# Designing a minibinder against 1,4-dihydroxy-2-naphthoyl-CoA hydrolase

A surface that mixes oily side chains, charges and exposed backbone poses a chemical problem: a binder must cover the nonpolar parts without leaving buried polar groups short of partners. The site on bacterial 1,4-dihydroxy-2-naphthoyl-CoA hydrolase was such a surface, with aromatic and aliphatic residues lying among acidic and basic ones across helices, strands and loops.

Target sequence: MEQPTETRSAISMQTDIGKDTFRFWFPWRVRYRDCDKQGVVYFAVYLEYIEHALMEYFRALGIDLRRTIEEGSFDWAAVHAEIDWRSPAVFDDELAIGLRVSRIGRSSFDVEFAVTNAEKNVLHAVGRLVLVCFDVRTRQARPVPDFVRQAVERFEGWAC

Starting 64-residue minibinder: MTEFQRFVLELIREAVRHYERTGDRRAFERAMRFIRRLARRYAPLFKDEEGNYIRPDFSFRFRR

Here is the predicted structure of the unmutated complex.
Amino acid sequence: MEQPTETRSAISMQTDIGKDTFRFWFPWRVRYRDCDKQGVVYFAVYLEYIEHALMEYFRALGIDLRRTIEEGSFDWAAVHAEIDWRSPAVFDDELAIGLRVSRIGRSSFDVEFAVTNAEKNVLHAVGRLVLVCFDVRTRQARPVPDFVRQAVERFEGWAC
Amino acid sequence: MTEFQRFVLELIREAVRHYERTGDRRAFERAMRFIRRLARRYAPLFKDEEGNYIRPDFSFRFRR
């Protein structure tokens, strides 16, 4: 007997995604190049979408990633990921990719995300990442910079 | 093996399964390019300042 994946996952993965779930939504129109021979968005391409949208999230918060990476003041690496591919997207679908930073620790932050099609009311993928801020020179974890913490807190409406 | 290394191995496994099922070489190569880029940015195991692994709670799921 297979244990239901949503029993514990419902706490760690969102399964009821509405427009109020995220404050940040990034639009994407699926291209032919995103699709495999079966005509659906290839599973790995969803990860490319999330990677890009995360950069756009921080840009929307006013963080100049080119500068922070050059200066070594803010960069990250993924240390953990979970993703649940729920249904396939196809060529020319208009996707809405929602993200939020859901937790900030000392050196890490969690991102919750969903790939949706609002017009069709379809959830394509949902998941969570754990990312660690790191110092490029030492290749060690470092504290999340105060300016990042503050920007996220302001955008997401967290108590200080 | 870290949680991230396990995730990368599952990505490779799924790319291979998809290729065996479909013969779609272009999709396979795209997955491998993405995975190589991830590996270049994530080389060593990450530890906090006290030397502890950073270990979030999660489960790894592939669902269709």

All structures and binding outcomes here were computational estimates, and none was measured. Each variant was compared with its parent, the best design up to that point, and every mutation was in the binder.

1. A27M lengthened an alanine in the binder's second helix that lay against target Y42 and hydrogen-bonded to it through the backbone. Computed binding went up, and the variant became the parent. The methionine reached both D36 and Y42 of the target. The binder also shifted, bringing its own Y42 against target A78 and its P44 against target R139. The longer, flexible side chain probably filled space that alanine had left open.

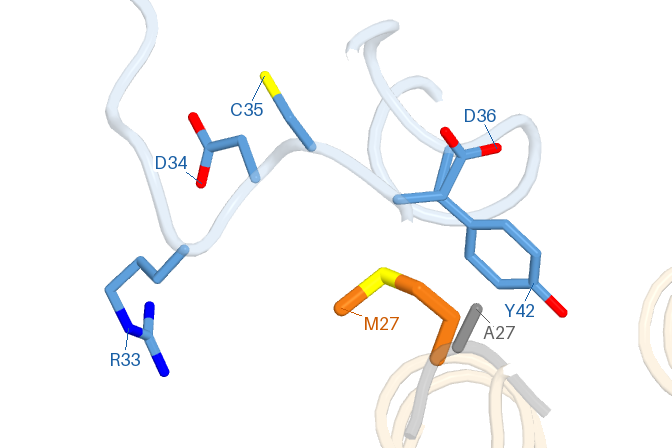
A27M is shown with the old side chain in gray, the new one in orange, and target R33, D34, C35, D36 and Y42 in blue. Here and below, any dashes link polar atoms that lie close in one sampled model; the text counts only contacts that most of the models share.

2. R30Q, A31F, R37K and R41P altered the second helix together. Binder R30 had formed salt bridges with target D34 and E48, touched V45 and bonded to the R33 backbone, while binder A31 rested on target Y42. Binder R37 had paired with target E51, and binder R41 with target D75 and the W76 backbone. Computed binding went down, so the parent was kept. In a shifted pose, the new phenylalanine met target Y42, F43 and A44, but the glutamine only grazed the surface, and the lysine and proline held no lasting contact. Lost salt bridges and a helix-disrupting proline may have outweighed the added packing.

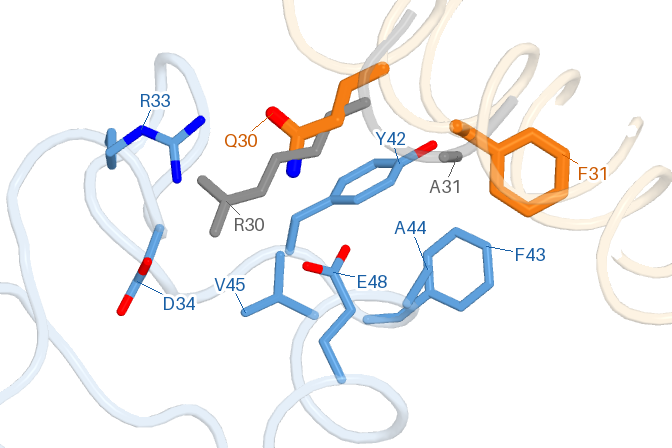
R30Q and A31F are shown with target R33, D34, Y42, F43, A44, V45 and E48.

3. E50D shortened an acidic loop residue that had no stable contact with the target. Computed binding was essentially unchanged, and the parent stayed. The aspartate found no partner either, so preserving the charge at an unengaged position apparently mattered little.

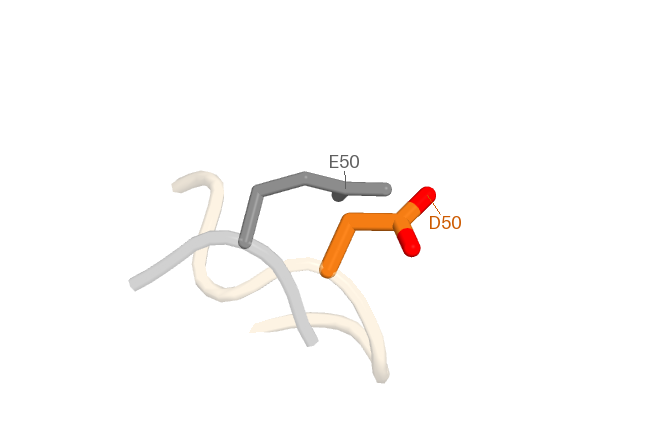
E50D is shown, with no target residue near enough to draw.

4. Y53V replaced a loop tyrosine that hydrogen-bonded to target Q140 and the R139 backbone. Computed binding held level, and the mutation was not carried forward. Valine kept neither bond, and binder Y42 lost touch with target A78. The tyrosine's bonds probably contributed little, as is common where water can take the place of a polar partner.

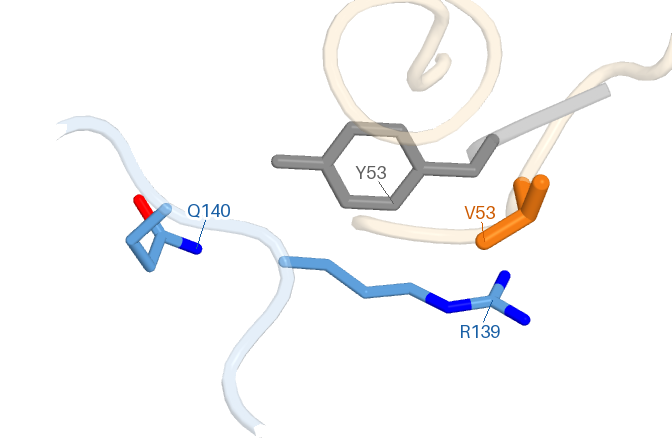
Y53V is shown with target R139 and Q140.

5. M27A, R37K and L45V changed residues that had, respectively, touched target D36 and Y42, paired with target E51, and lain against target A77 and F134. This combination sent computed binding down and was discarded. Alanine returned to contacting only target Y42, lysine kept the salt bridge, and valine disengaged. The pose shifted, and the contacts gained elsewhere in variant 1 disappeared. Given that earlier result, removing the methionine was a likely cause, although the other mutations may have contributed.

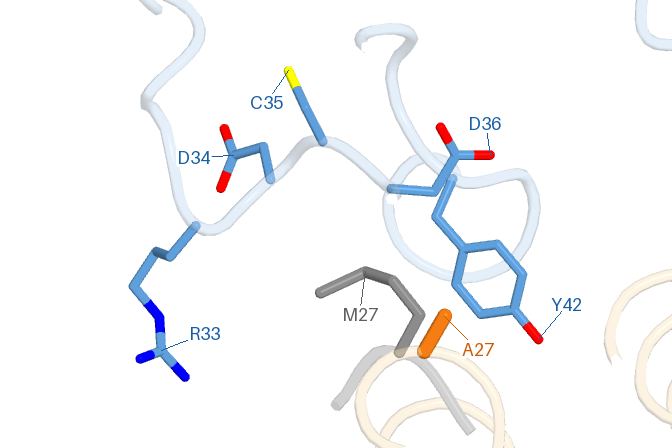
M27A is shown with target R33, D34, C35, D36 and Y42.

6. R26E reversed the charge of a second-helix arginine that hydrogen-bonded to the backbone of target R33 and C35. Computed binding fell, and the parent was retained. Glutamate made no persistent contact, the binder moved, and its P44 left target R139. Arginine can donate hydrogen bonds to backbone carbonyls, whereas glutamate cannot, which plausibly explained the loss. Repulsion from target D34 and D36 may have added to it.

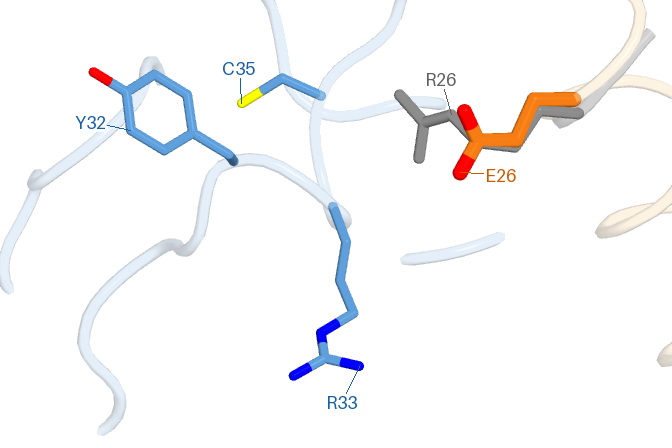
R26E is shown with target Y32, R33 and C35.

7. E3K, E50D and Y53P came next. Binder E3 had only brushed target H80, binder E50 had no regular partner, and binder Y53 had bonded to target R139 and Q140. There was no appreciable change in computed binding, and the parent stood. None of the new residues engaged the target, and a shift in pose separated binder P44 from target R139. As in variant 4, the tyrosine's bonds appeared dispensable.

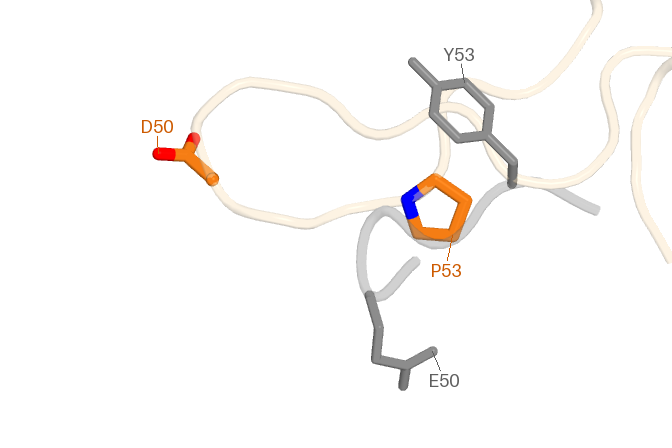
Y53P and E50D are shown with the old binder laid onto the new pose and no target residue close enough to draw.

8. D24E extended a loop aspartate that touched target D36 and K37 and bonded to the K37 backbone. Computed binding stayed about the same, so aspartate was kept. Glutamate preserved those contacts, but its charge lay near target D36, and binder G23 lost its backbone hydrogen bond to target K37. The position seemed to accommodate either length of acid.

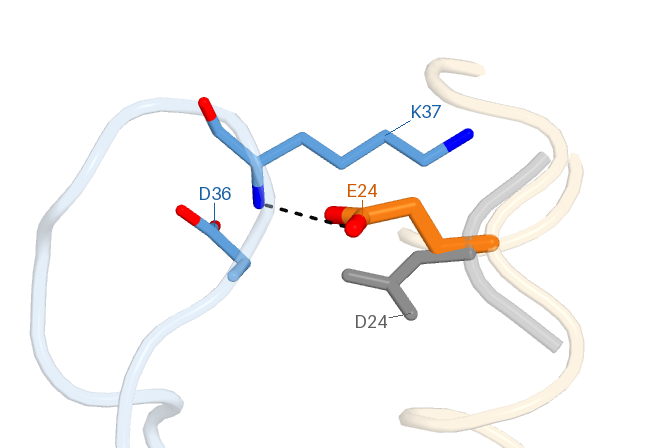
D24E is shown with target D36 and K37.

9. L11V, R26H, F34H and R41Q spanned both helices. Binder L11 and F34 had rested on target L47, with F34 also against target E48. Binder R26 had bonded to the target backbone at R33 and C35, and binder R41 had engaged target D75 and W76. Computed binding went down sharply, and the variant was dropped. It could not be placed reliably on the target, so its contacts were unknown. Reducing nonpolar cover while removing both arginines may have been too much, but no single mutation could be blamed.

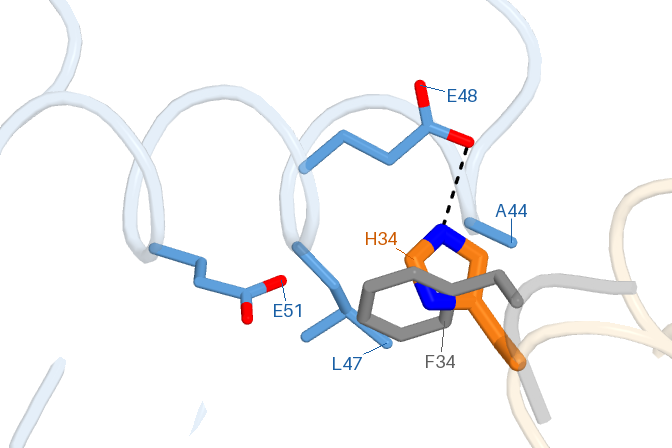
F34H is shown with target A44, L47, E48 and E51.

10. F4Y, D24N, F34L and P44S were combined. In the parent, F4 touched target A78, V79 and H80, and D24 met target D36 and K37. Binder F34 covered target L47 and E48, and binder P44 lay on target F134 and R139. The result was a large fall in computed binding, which left the parent in place. No dependable pose emerged. A smaller side chain at position 34 and more polar ones at 4 and 44 could each have weakened packing.

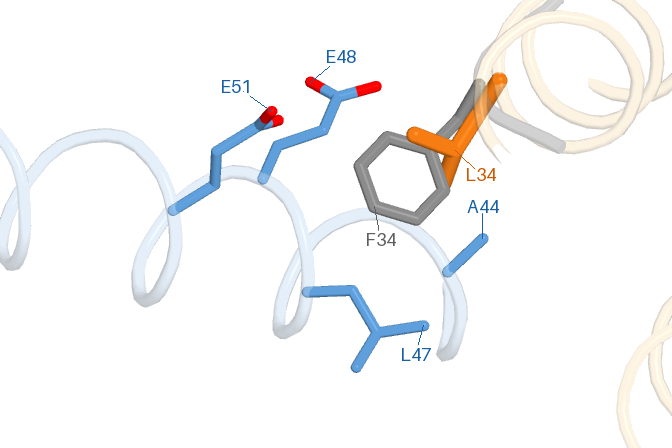
F34L is shown with target A44, L47, E48 and E51.

11. E3D, F7Y and M27F replaced a glutamate that grazed target H80, a phenylalanine set against target L47, A81 and I83, and the methionine on target D36 and Y42. Computed binding dropped steeply, and none of the mutations was kept. The modelled complex was too uncertain to supply an explanation. On chemical grounds, a hydroxyl in a nonpolar patch or a rigid ring in place of flexible methionine might have fitted poorly.

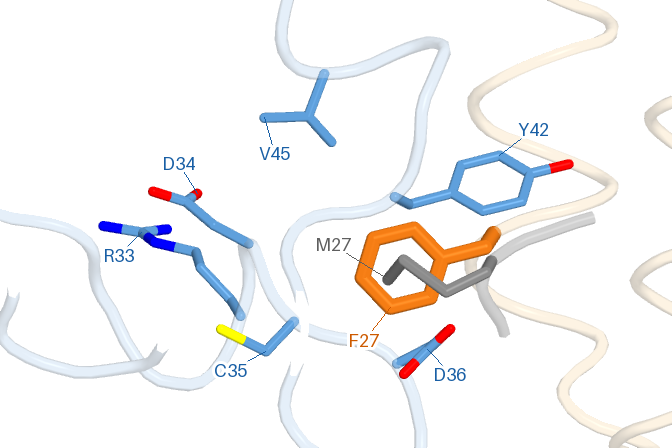
M27F is shown with target R33, D34, C35, D36, Y42 and V45.

12. F7L, H18S, G23Q and F34L changed both phenylalanines that bordered target L47, a histidine that bonded to target D36 and touched target Y42, and a glycine whose backbone bonded to target K37. Computed binding went far down, and the parent remained. With no trustworthy pose, the cause was uncertain. Variants 9, 10 and 12 all removed binder F34, which suggested a role for its ring, although each carried other mutations too.

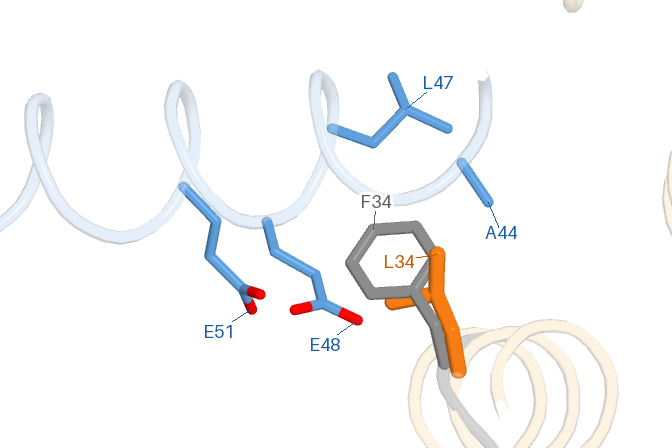
F34L is shown beside target A44, L47, E48 and E51.

13. V8L, A31G, E50D and F60I were made together. Of the original residues, only A31 had a consistent contact, with target Y42. Computed binding rose, and all four mutations passed into the new parent. Glycine lightly touched target Y42 and A44, while the other new residues made no sustained contact. Binder L11 gained packing against target F43 and W85, and binder L45 left target F134. Subtle repacking within the binder was a possible reason, but the contacts did not single out a mutation.

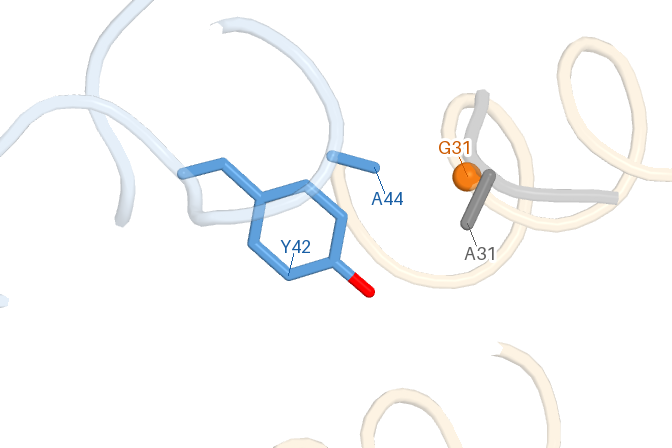
A31G is shown with target Y42 and A44.

14. Y53E put an acid in place of the loop tyrosine, which in this parent only skimmed target R139. Computed binding scarcely moved, and the variant was set aside. Glutamate did not engage the target. Elsewhere, binder F4, F7 and L11 lost contact with target A81, L47 and W85, respectively, at no evident cost. Position 53 again seemed tolerant of very different side chains.

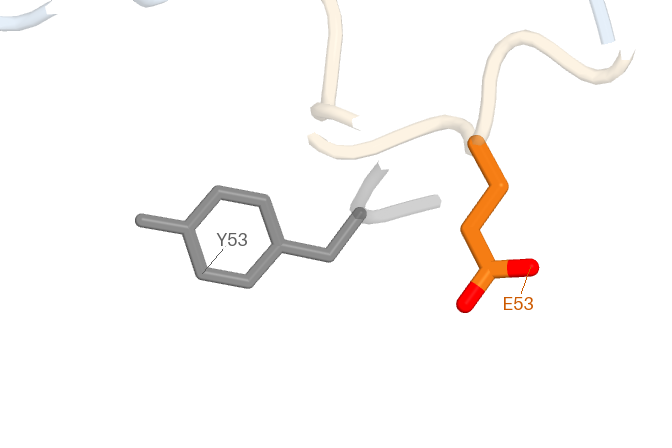
Y53E is shown with the old binder overlaid on the new pose and no target residue within drawing range.

15. E3K, Y53E and R55D redistributed charge. Binder E3 had hydrogen-bonded to target H80 in this parent, binder Y53 had skimmed target R139, and binder R55 had no settled partner. Computed binding went up, making this variant the parent. None of the new side chains held onto the target, but the pose shifted. Binder M27 gained contact with target C35, binder F34 reached target A44, and the backbone of binder R41 bonded to target R139, while binder F4 left target A78, V79 and A81. The benefit was therefore probably indirect. R55D was the only mutation not already seen in a neutral variant, but it was never tested alone.

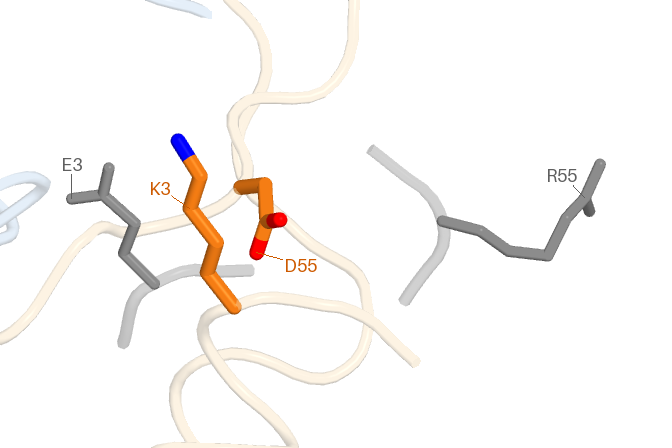
E3K and R55D are shown with the old binder laid onto the new pose and no target residue near enough to draw.

16. A15V, Y42E and K47L altered an alanine against target F43, a tyrosine bonded to the backbone of target A78, and a lysine that touched target Q140 and paired backbone to backbone with target R139 and A141. Computed binding went down by a wide margin, and the parent was kept. Valine still met target F43, but glutamate only grazed target A77 and A78, and leucine only brushed target V132. The shifted binder gained contacts with target Q38 and D34 while losing those acquired in variant 15. Displacement of the loop and a charge placed beside the nonpolar strand residues were plausible, inseparable causes.

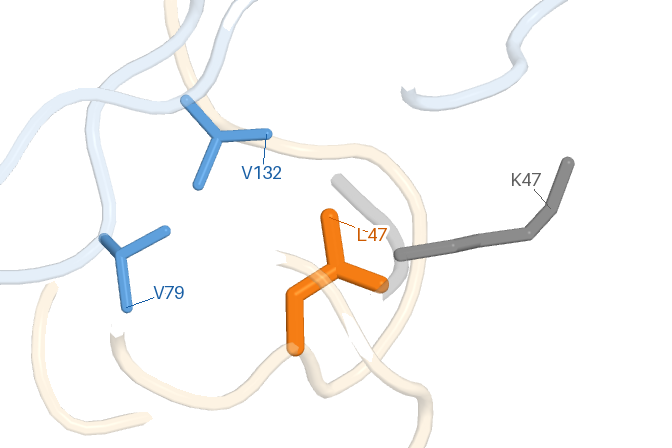
K47L is shown with target V79 and V132, with the old binder laid onto the new pose.

The best design overall was variant 15, which carried E3K, V8L, A27M, A31G, E50D, Y53E, R55D and F60I. Its computed binding was far above that of the starting design, and its interface was predicted with confidence.

Final sequence: MTKFQRFLLELIREAVRHYERTGDRRMFERGMRFIRRLARRYAPLFKDEDGNEIDPDFSIRFRR

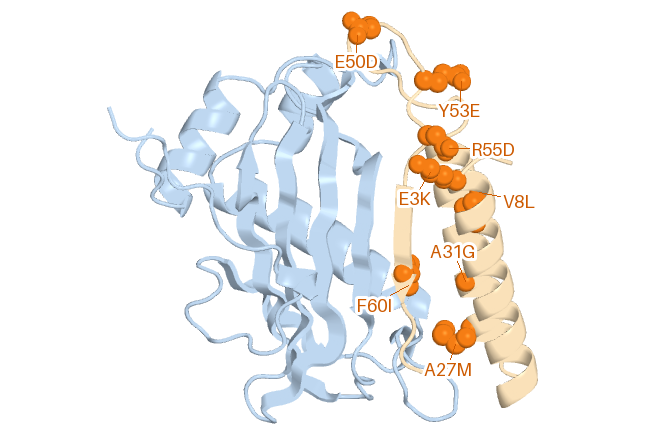
The whole final complex is shown with the target in pale blue, the binder in pale orange, and side chains that differ from the start as orange spheres.

Around target residues 33 to 42, the predictions favored a flexible nonpolar side chain at binder position 27 and a hydrogen-bond donor at 26. Methionine and arginine there had the clearest support, because single mutations tested them. Nearby, binder H18, G23 and D24 engaged target D36 and K37, and binder E14 and A15 lay on target F43. Combined mutations gave weaker support for a small residue at binder position 31, phenylalanine at 34 over target L47, and arginines at 30, 37 and 41 facing target E48, E51 and the W76 backbone.

The final model also made extensive use of the target's backbone. Binder Y42 bonded to target A78, while binder P44, F46, K47 and E49 gripped the region around target R139 to A141. Binder residues 57 to 63 paired along the target strand from V79 to W85, with binder F58, I60 and F62 supplying nonpolar packing, although no variant isolated that pairing's contribution.

The predictions thus favored keeping this packing and backbone bonding while varying binder positions 3, 50 and 53. They disfavored an acid at position 26, alanine in place of methionine at 27, and combinations that removed the second helix's arginines, replaced F7 or F34, or disturbed binder Y42 and K47.